# Redesigning a minibinder against a Sel1 repeat protein

The target is a Sel1 repeat family protein from unclassified Acidobacteriota.

Target sequence: MPAAEAPGQPSLSGNTSRQKTSLSAPQLWVLVQAGNSNAAAALAELYIKGDGVAQNCTQARLLLLVASEKGNAVAIKRLAELDKTGCPPN

Starting binder sequence: SNEEHAKHFLRVLRIGARYVRKEVRKIVARGKTEEARREIRQLLKDFVPAIKEIIAHAPEELQPIKEKNLEKVIKELEEFIKEQ

Predicted complex (target, then binder):
Amino acid sequence: MPAAEAPGQPSLSGNTSRQKTSLSAPQLWVLVQAGNSNAAAALAELYIKGDGVAQNCTQARLLLLVASEKGNAVAIKRLAELDKTGCPPN
Amino acid sequence: SNEEHAKHFLRVLRIGARYVRKEVRKIVARGKTEEARREIRQLLKDFVPAIKEIIAHAPEELQPIKEKNLEKVIKELEEFIKEQ
């Protein structure tokens, strides 16, 4: 279950958008449900790669769209890349 | 809070529905063919499980409200598709 009182803008392990996250999909889902757009972009990467979750490019795109609408620069760029190249074959 | 989770979910539904409508319009713009109809069916089949996974990660007490709103959005998307 996600923690309802968790901060809305966590900085886990101090990583930035330029580095791979070490967080698992369940951990990222908690942050996403709290509205964290950096977590949504990171979780989308796990779905693109099929890392710890079955690859799901529709899920990844939805997560990136949500983060994009909040102005997340990483998500905006990644969504444009997906639109050009598509999801990698599984 | 439940209020913040609900607002986030409603935003996700709005964004997802807008995406589906935009994609349907693009597909139809290329021609109203059997291929276009297959693409639209597949788009909706992919969208529903993606939203359901988001619901599954939300607090349990919000599940009935989220399921109801999802059903409403799906119905609205199906009507939109019929009009295209």

All structures and outcomes here are computed rather than measured, and come from evaluating the interfaces of predicted complexes.

## 1. What does p.His8Thr + p.Ala50Glu do to the starting binder?

The mutant is a far poorer predicted binder, so the starting design remains the parent sequence. On binder helix 1, His8 hydrogen-bonds to the backbone of target Val32 and rests against Gln33, whereas Thr8 touches only target Gly35. On helix 2, Glu50 keeps alanine's contacts with target Thr58 and Gln59 and adds hydrogen bonds to Asn56 and Gln59. These may not repay the cost of partly burying a charge, but either mutation could be responsible.

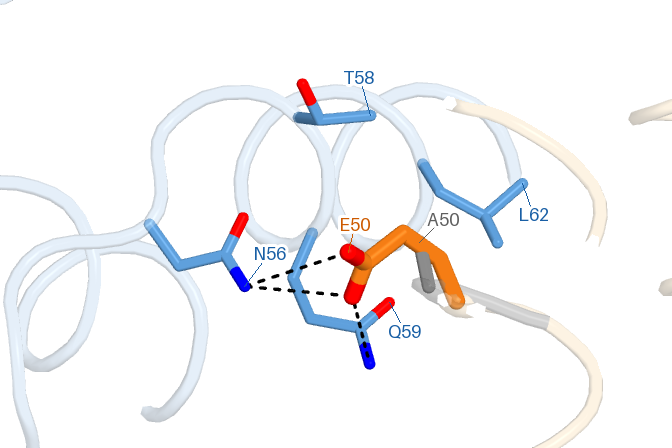
The p.Ala50Glu site, with the old side chain in gray, the new one in orange, and target Asn56, Thr58, Gln59 and Leu62 in blue. Only one of the repeated predictions is pictured each time, with dashes for its possible hydrogen bonds; only those that persist from model to model count as bonds in the text.

## 2. How does p.His5Phe + p.Tyr19Ala fare?

The calculation strongly disfavors it. In the parent sequence, these helix 1 residues both reach the target: His5 meets its Gln33, and Tyr19 lies against its Arg61 and Leu65. The mutant cannot be placed reliably, so its contacts are unknown. Removing the large tyrosine ring is a plausible cause, though Phe5 may contribute.

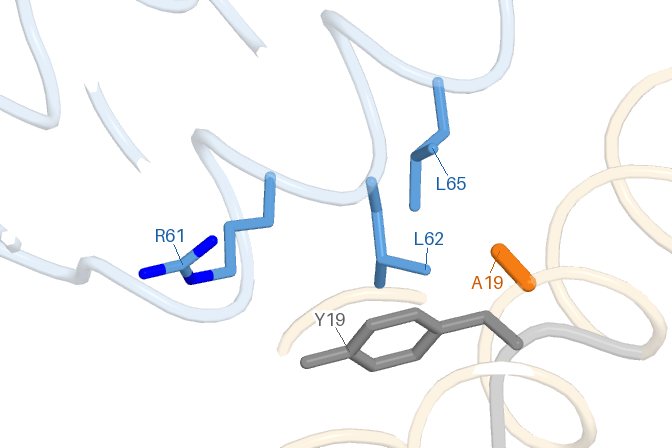
The p.Tyr19Ala site, with target Arg61, Leu62 and Leu65.

## 3. What comes of p.Ser1Ala + p.His5Asn?

This pair gives a poorer predicted binder. Binder position 1, in a loop, makes no lasting contact as either residue. Asn5 gives up histidine's contact with target Gln33, which may explain the decline, even though binder Phe47 and Ile54 gain contacts with target Leu62 and Gln59, respectively.

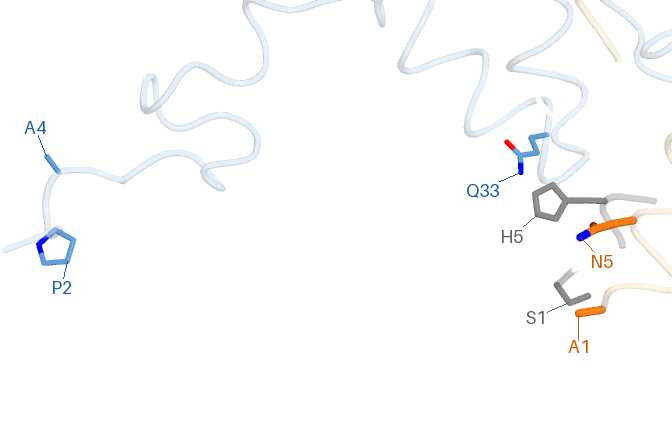
The p.Ser1Ala + p.His5Asn sites, with target Pro2, Ala4 and Gln33.

## 4. How does helix 2 respond to p.Ala50Leu + p.His57Gln?

The mutant is heavily disfavored by the calculation. Binder Ala50 normally sits against target Thr58 and Gln59, while His57 hydrogen-bonds to target Trp29 and touches Gln33. Leucine might crowd the first site, or glutamine might be a poor substitute for the ring at the second. No dependable bound arrangement emerges to distinguish these ideas.

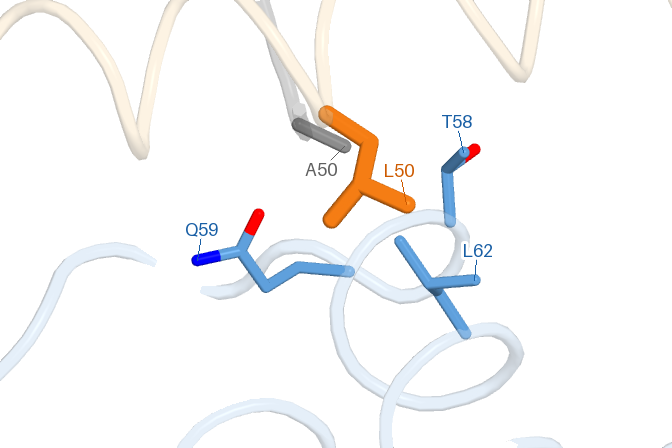
Target Thr58, Gln59 and Leu62 around p.Ala50Leu.

## 5. What is the effect of p.Arg14Tyr?

It makes a much poorer predicted binder. Arg14, on binder helix 1, forms a salt bridge with target Glu69, and tyrosine finds no consistent partner in its place. Losing a positive charge beside this acidic residue is the likely explanation.

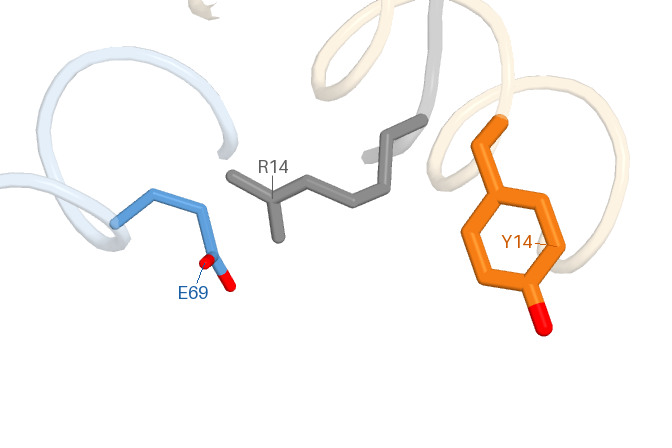
The p.Arg14Tyr site beside target Glu69.

## 6. Does p.Asp46Asn make a difference?

Yes, the calculation disfavors it. Both residues lie against target Thr58 from binder helix 2, and they are similar in shape, but asparagine has no charge. Elsewhere, binder Arg11 is no longer close to the like charge of target Lys70, which should if anything help. The contacts do not explain this result.

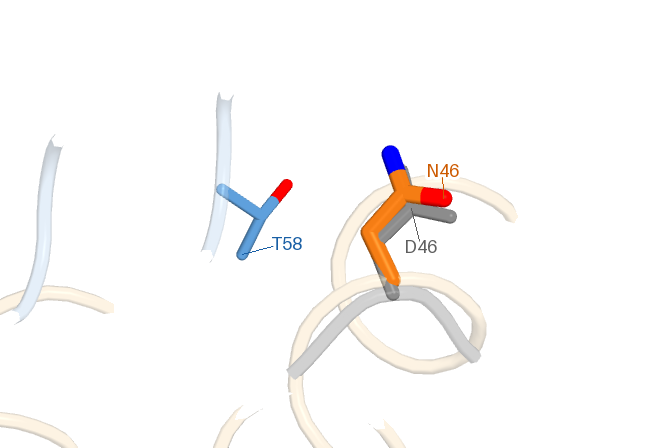
The p.Asp46Asn site beside target Thr58.

## 7. What happens with p.Tyr19Trp?

The mutant is a better predicted binder and becomes the parent sequence. Like tyrosine, binder Trp19 lies against target Arg61 and Leu65, but its larger ring system probably covers the leucine and the arginine's hydrocarbon stem more fully. On helix 2, binder Phe47 gains contact with target Leu62, while binder Ala50 loses touch with target Thr58.

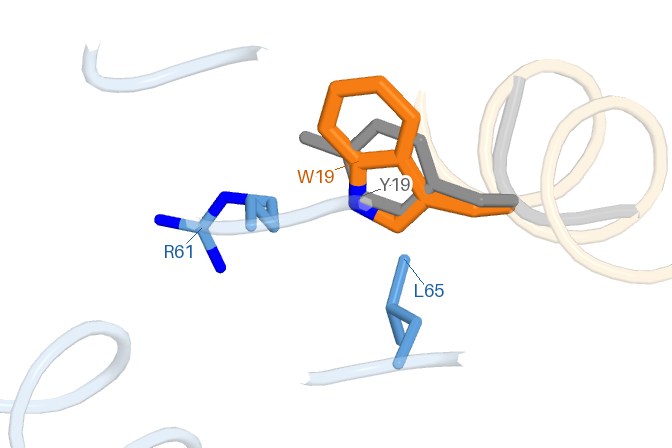
Target Arg61 and Leu65 around p.Tyr19Trp.

## 8. Where does p.Arg18Leu + p.Phe47Leu lead?

It leads to a far poorer predicted binder. On helix 1, Leu18 loses arginine's salt bridge to target Glu69, although binder Arg11 picks one up. On helix 2, Leu47 still reaches target Leu62. Binder Trp19 gains target Thr58, but binder Val12 and Ile51 lose target Val66 and Leu62, respectively. Looser hydrophobic packing may be the cost, and neither mutation can be singled out.

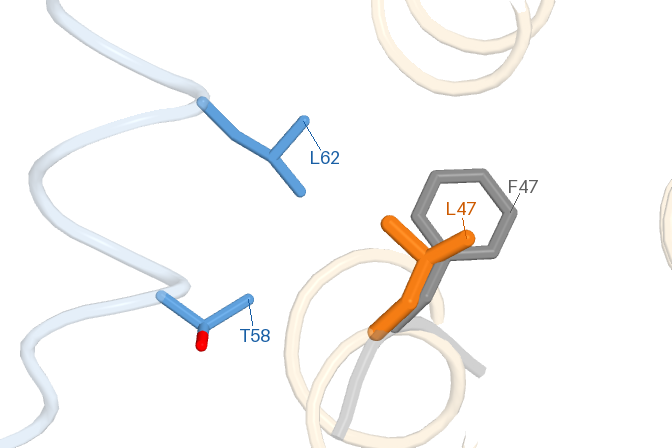
The p.Phe47Leu site, with target Thr58 and Leu62.

## 9. How does p.Ala50Glu + p.Glu53Lys compare?

The calculation disfavors it by a wide margin. On binder helix 2, Glu53 hydrogen-bonds to target Tyr47 and Gln59. Lysine, whose side chain cannot accept hydrogen bonds, only grazes target Trp29, Asn56 and Gln59. Binder Glu50 again bonds to target Asn56 and Gln59, but the backbone bond from position 50 disappears, as do contacts from binder His5, Ile51 and His57. Together, the mutations seem to unsettle this polar network.

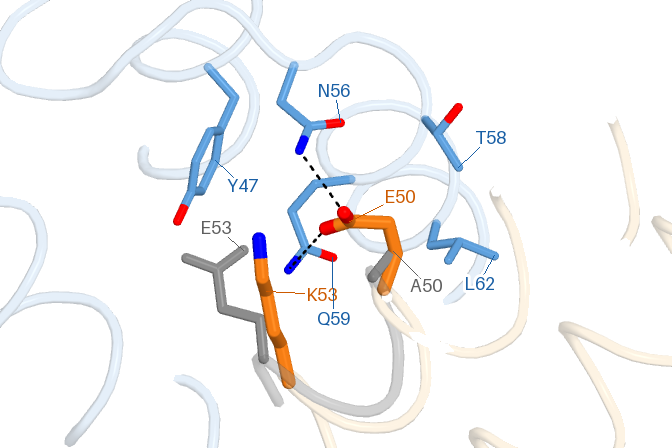
The p.Ala50Glu + p.Glu53Lys sites, with target Tyr47, Asn56, Thr58 and Gln59.

## 10. What does p.His8Asn + p.Val12Tyr do on helix 1?

This mutant is favored by the calculation, and both mutations join Trp19 in the parent sequence. Binder Asn8 keeps the hydrogen bond to the backbone of target Val32 with less bulk. Where Val12 touches only target Val66, Tyr12 spans target Val32, Leu63 and Val66. Binder Arg11, Arg14 and Trp19 also gain contacts, though His57 loses its hydrogen bond to target Trp29. Broader hydrophobic coverage is a reasonable explanation, but the credit belongs to the pair.

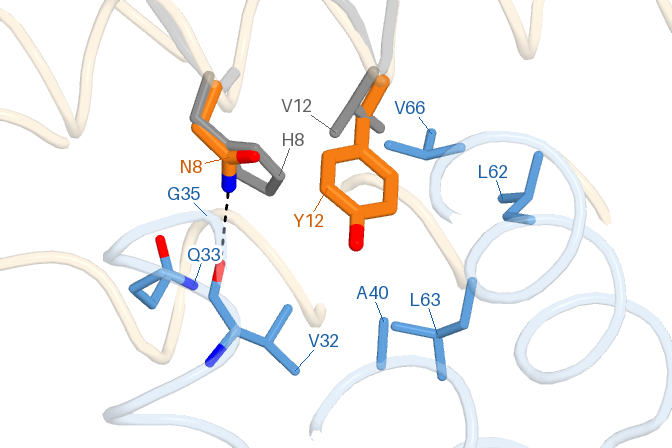
The p.His8Asn + p.Val12Tyr sites, with target Val32, Gln33, Leu63 and Val66.

## 11. What follows from p.Arg18Asn?

Predicted binding is about the same, and the parent sequence stays. Binder Asn18 drops the salt bridge to target Glu69, but binder Arg11 forms one instead, which may compensate. Binder Tyr12 and Trp19 gain contacts while Asn8 and Ile51 lose some. In this background, Arg18 appears dispensable.

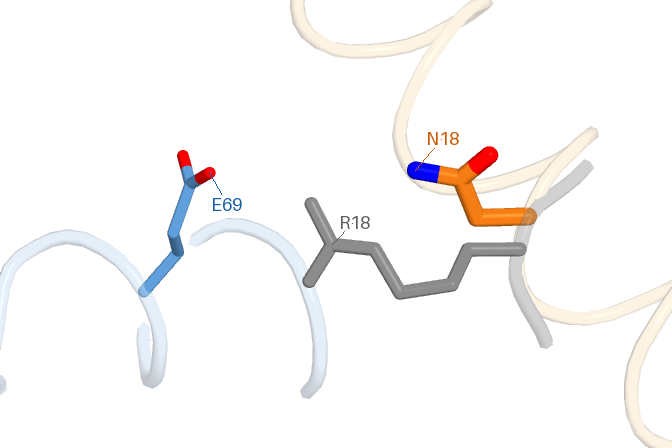
Target Glu69 beside p.Arg18Asn.

## 12. How does p.Trp19Leu turn out?

The result is a much poorer predicted binder. Binder Trp19 now covers target Thr58, Arg61 and Leu65, of which leucine reaches only Leu65. Binder Phe47 and Ile51 also lose target Leu62, and binder Asn8 loses its hydrogen bond. Being hydrophobic is apparently not enough at position 19, where a broad, flat surface seems to matter.

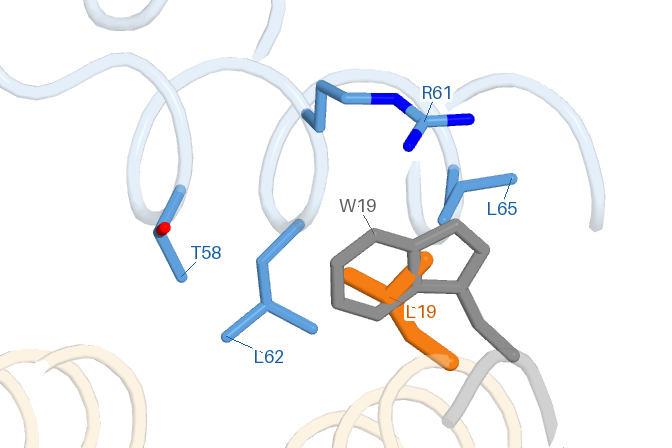
The p.Trp19Leu site, with target Thr58, Arg61, Leu62 and Leu65.

## 13. What does a larger ring do in p.Phe47Trp?

The calculation has no clear preference, so Phe47 stays. Phenylalanine rests against target Leu62, whereas tryptophan only brushes that residue and Thr58. Binder Arg14 loses its salt bridge and Trp19 its contact with target Thr58, with no evident net cost. The extra bulk seems to find no useful surface here.

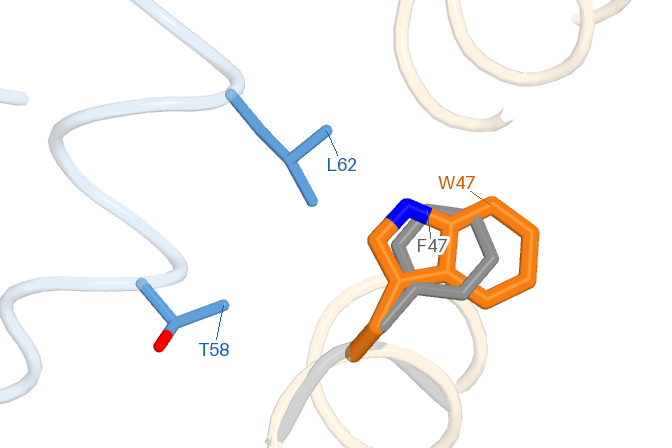
Target Thr58 and Leu62 around p.Phe47Trp.

## 14. What if p.Asn8His + p.Trp19Tyr restores two starting residues?

The mutant is a poorer predicted binder than the parent sequence. Binder His8 hydrogen-bonds to the target backbone at Ala34 instead of Val32. Binder Tyr19 keeps target Arg61 and Leu65, even adding a hydrogen bond to Arg61, but no longer reaches Thr58. The outcome fits the earlier preference for tryptophan, although position 8 may also play a part.

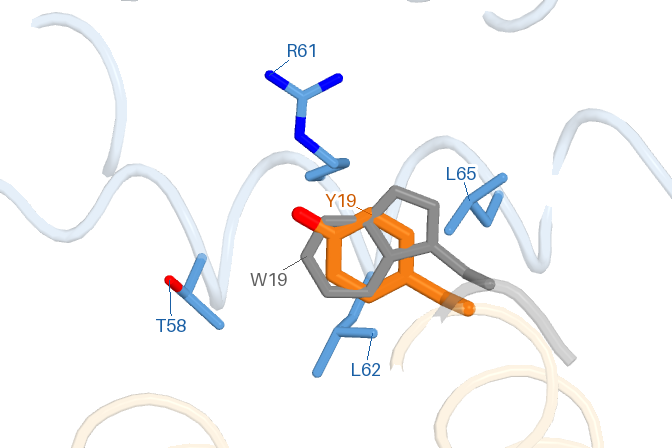
The p.Trp19Tyr site, with target Thr58, Arg61, Leu62 and Leu65.

## 15. Does the charge introduced by p.His5Glu matter?

Predicted binding is essentially unchanged, and His5 is retained. Binder Glu5 leans on target Gln33 just as histidine does. This suggests that the contact needs enough reach more than it needs a ring, consistent with the shorter asparagine missing it in mutant 3.

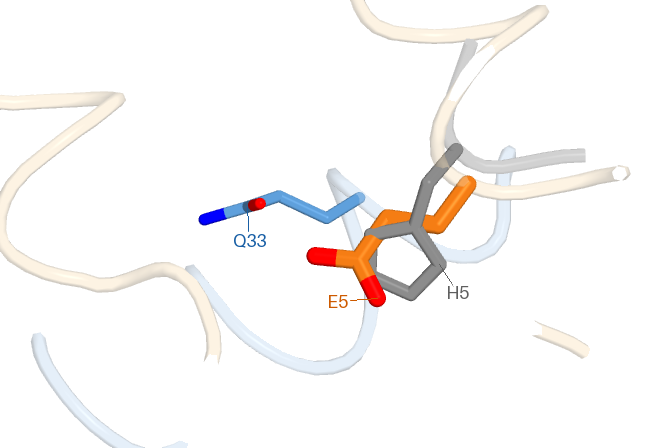
Target Gln33 beside p.His5Glu.

## 16. What is the outcome of p.Ile54Tyr?

The calculation favors it, and Tyr54 enters the parent sequence. On binder helix 2, Ile54 touches target Trp29 and makes a backbone hydrogen bond to target Gln33. Tyrosine keeps both and also lies against Gln33. Binder Tyr12 gains a hydrogen bond to target Gln59, while binder Asn8 and Ile51 lose their links to target Val32 and Leu62. The ring probably covers the target's indole and amide groups better than a branched side chain can.

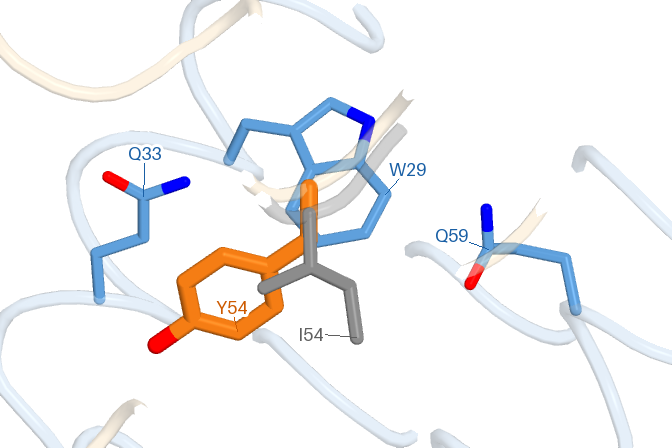
The p.Ile54Tyr site, with target Trp29, Gln33 and Gln59.

## 17. How does p.Asp46Gln fare?

It is a comparable predicted binder and is not carried forward. Binder Gln46 keeps the contact with target Thr58 and adds a hydrogen bond to it. Since glutamine is neutral too, lost charge alone is unlikely to explain the earlier asparagine result. The added bond or the different parent sequence may account for the contrast.

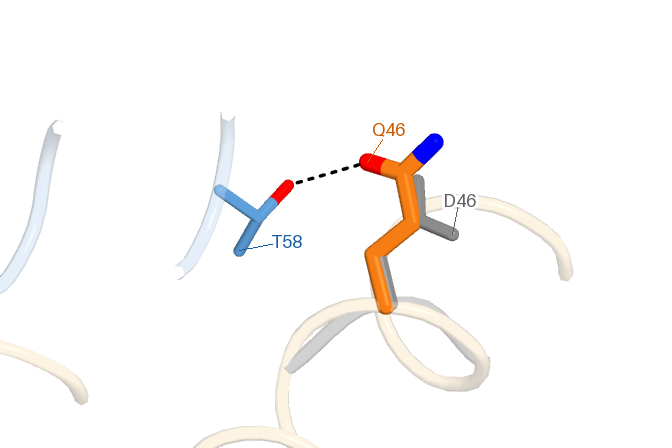
Target Thr58 beside p.Asp46Gln.

## 18. What happens when p.Glu53Gln removes a charge?

The calculation rates mutant and parent sequence about equally, so Glu53 remains. Binder Gln53 preserves the hydrogen bonds to target Tyr47 and Gln59, along with the packing against Tyr47. Side-chain length and the ability to accept hydrogen bonds appear more important here than negative charge.

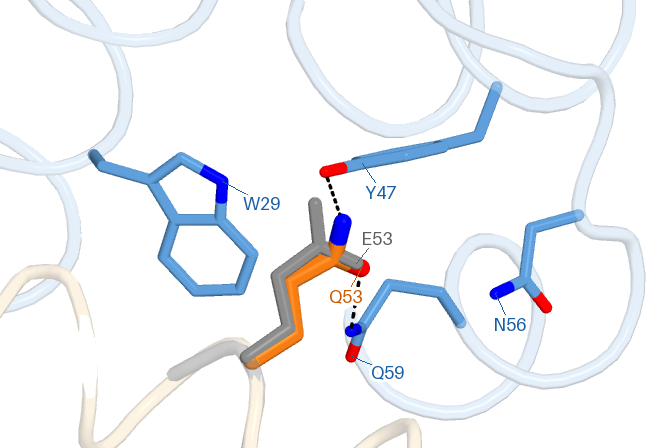
The p.Glu53Gln site, with target Trp29, Tyr47, Asn56 and Gln59.

## 19. What does p.Asn8Tyr change?

Predicted binding stays about level, and the parent sequence keeps Asn8. That residue now touches target Gln33 and hydrogen-bonds to its backbone. Tyrosine gives up the bond and spreads across target Gln33, Ala34 and Gly35, while binder Arg11 stops resting against target Lys70. Wider packing may roughly offset what is lost.

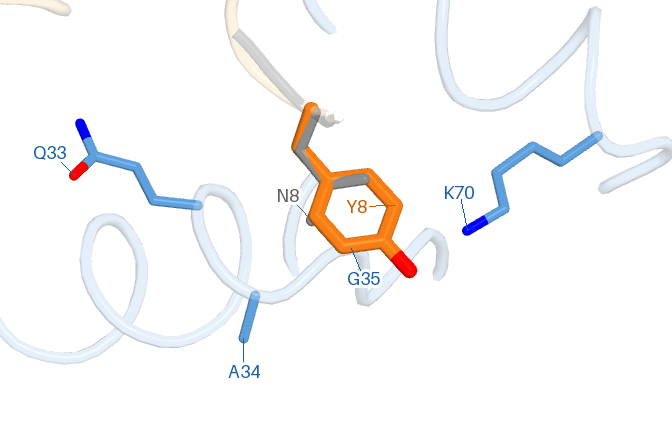
The p.Asn8Tyr site, with target Gln33, Ala34, Gly35 and Lys70.

## What this target wants from a binder

The best design is mutant 16, which carries p.His8Asn + p.Val12Tyr + p.Tyr19Trp + p.Ile54Tyr. It is a far better predicted binder than the starting design, and its interface is modelled with confidence.

Final binder sequence: SNEEHAKNFLRYLRIGARWVRKEVRKIVARGKTEEARREIRQLLKDFVPAIKEYIAHAPEELQPIKEKNLEKVIKELEEFIKEQ

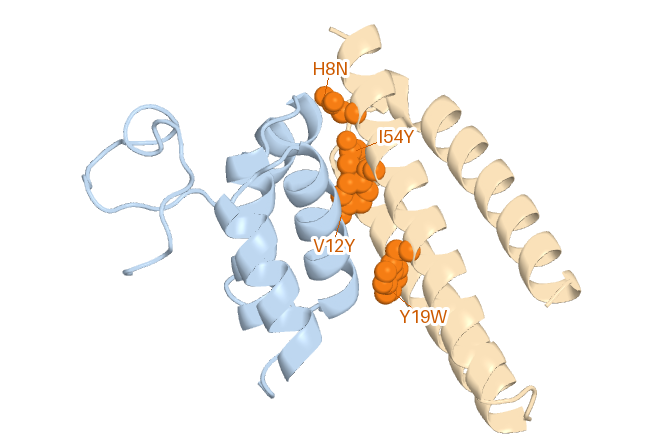
The final complex, with the target in pale blue, the binder in pale orange, and side chains that differ from the start as orange spheres.

The predictions favor broad aromatic side chains at three binder positions. Trp19 covers target Thr58, Arg61 and Leu65, and is preferred to tyrosine and strongly preferred to leucine. Tyr54 covers target Trp29 and Gln33. Tyr12, favored in combination with Asn8, lies over target Leu62, Leu63 and Val66 and hydrogen-bonds to Gln59. Binder Ile15 and Phe47 complete this hydrophobic face, and enlarging Phe47 brings no gain.

Around that face, the predictions favor glutamate or glutamine at binder position 53 to meet target Tyr47 and Gln59, and arginine within reach of target Glu69. Binder Arg18 supplies that salt bridge in the final design, though Arg11 can apparently stand in. Binder positions 5, 8 and 46 allow some variety, accepting glutamate, tyrosine and glutamine, respectively.

The calculation argues against a smaller side chain at binder position 19 and, at least in the starting background, against tyrosine at 14 or asparagine at 46. Larger residues at 50 and lysine at 53 also look worth avoiding, although they appear only in double mutants. Overall, the predictions favor extending aromatic coverage while preserving the hydrogen bonds around target Gln59.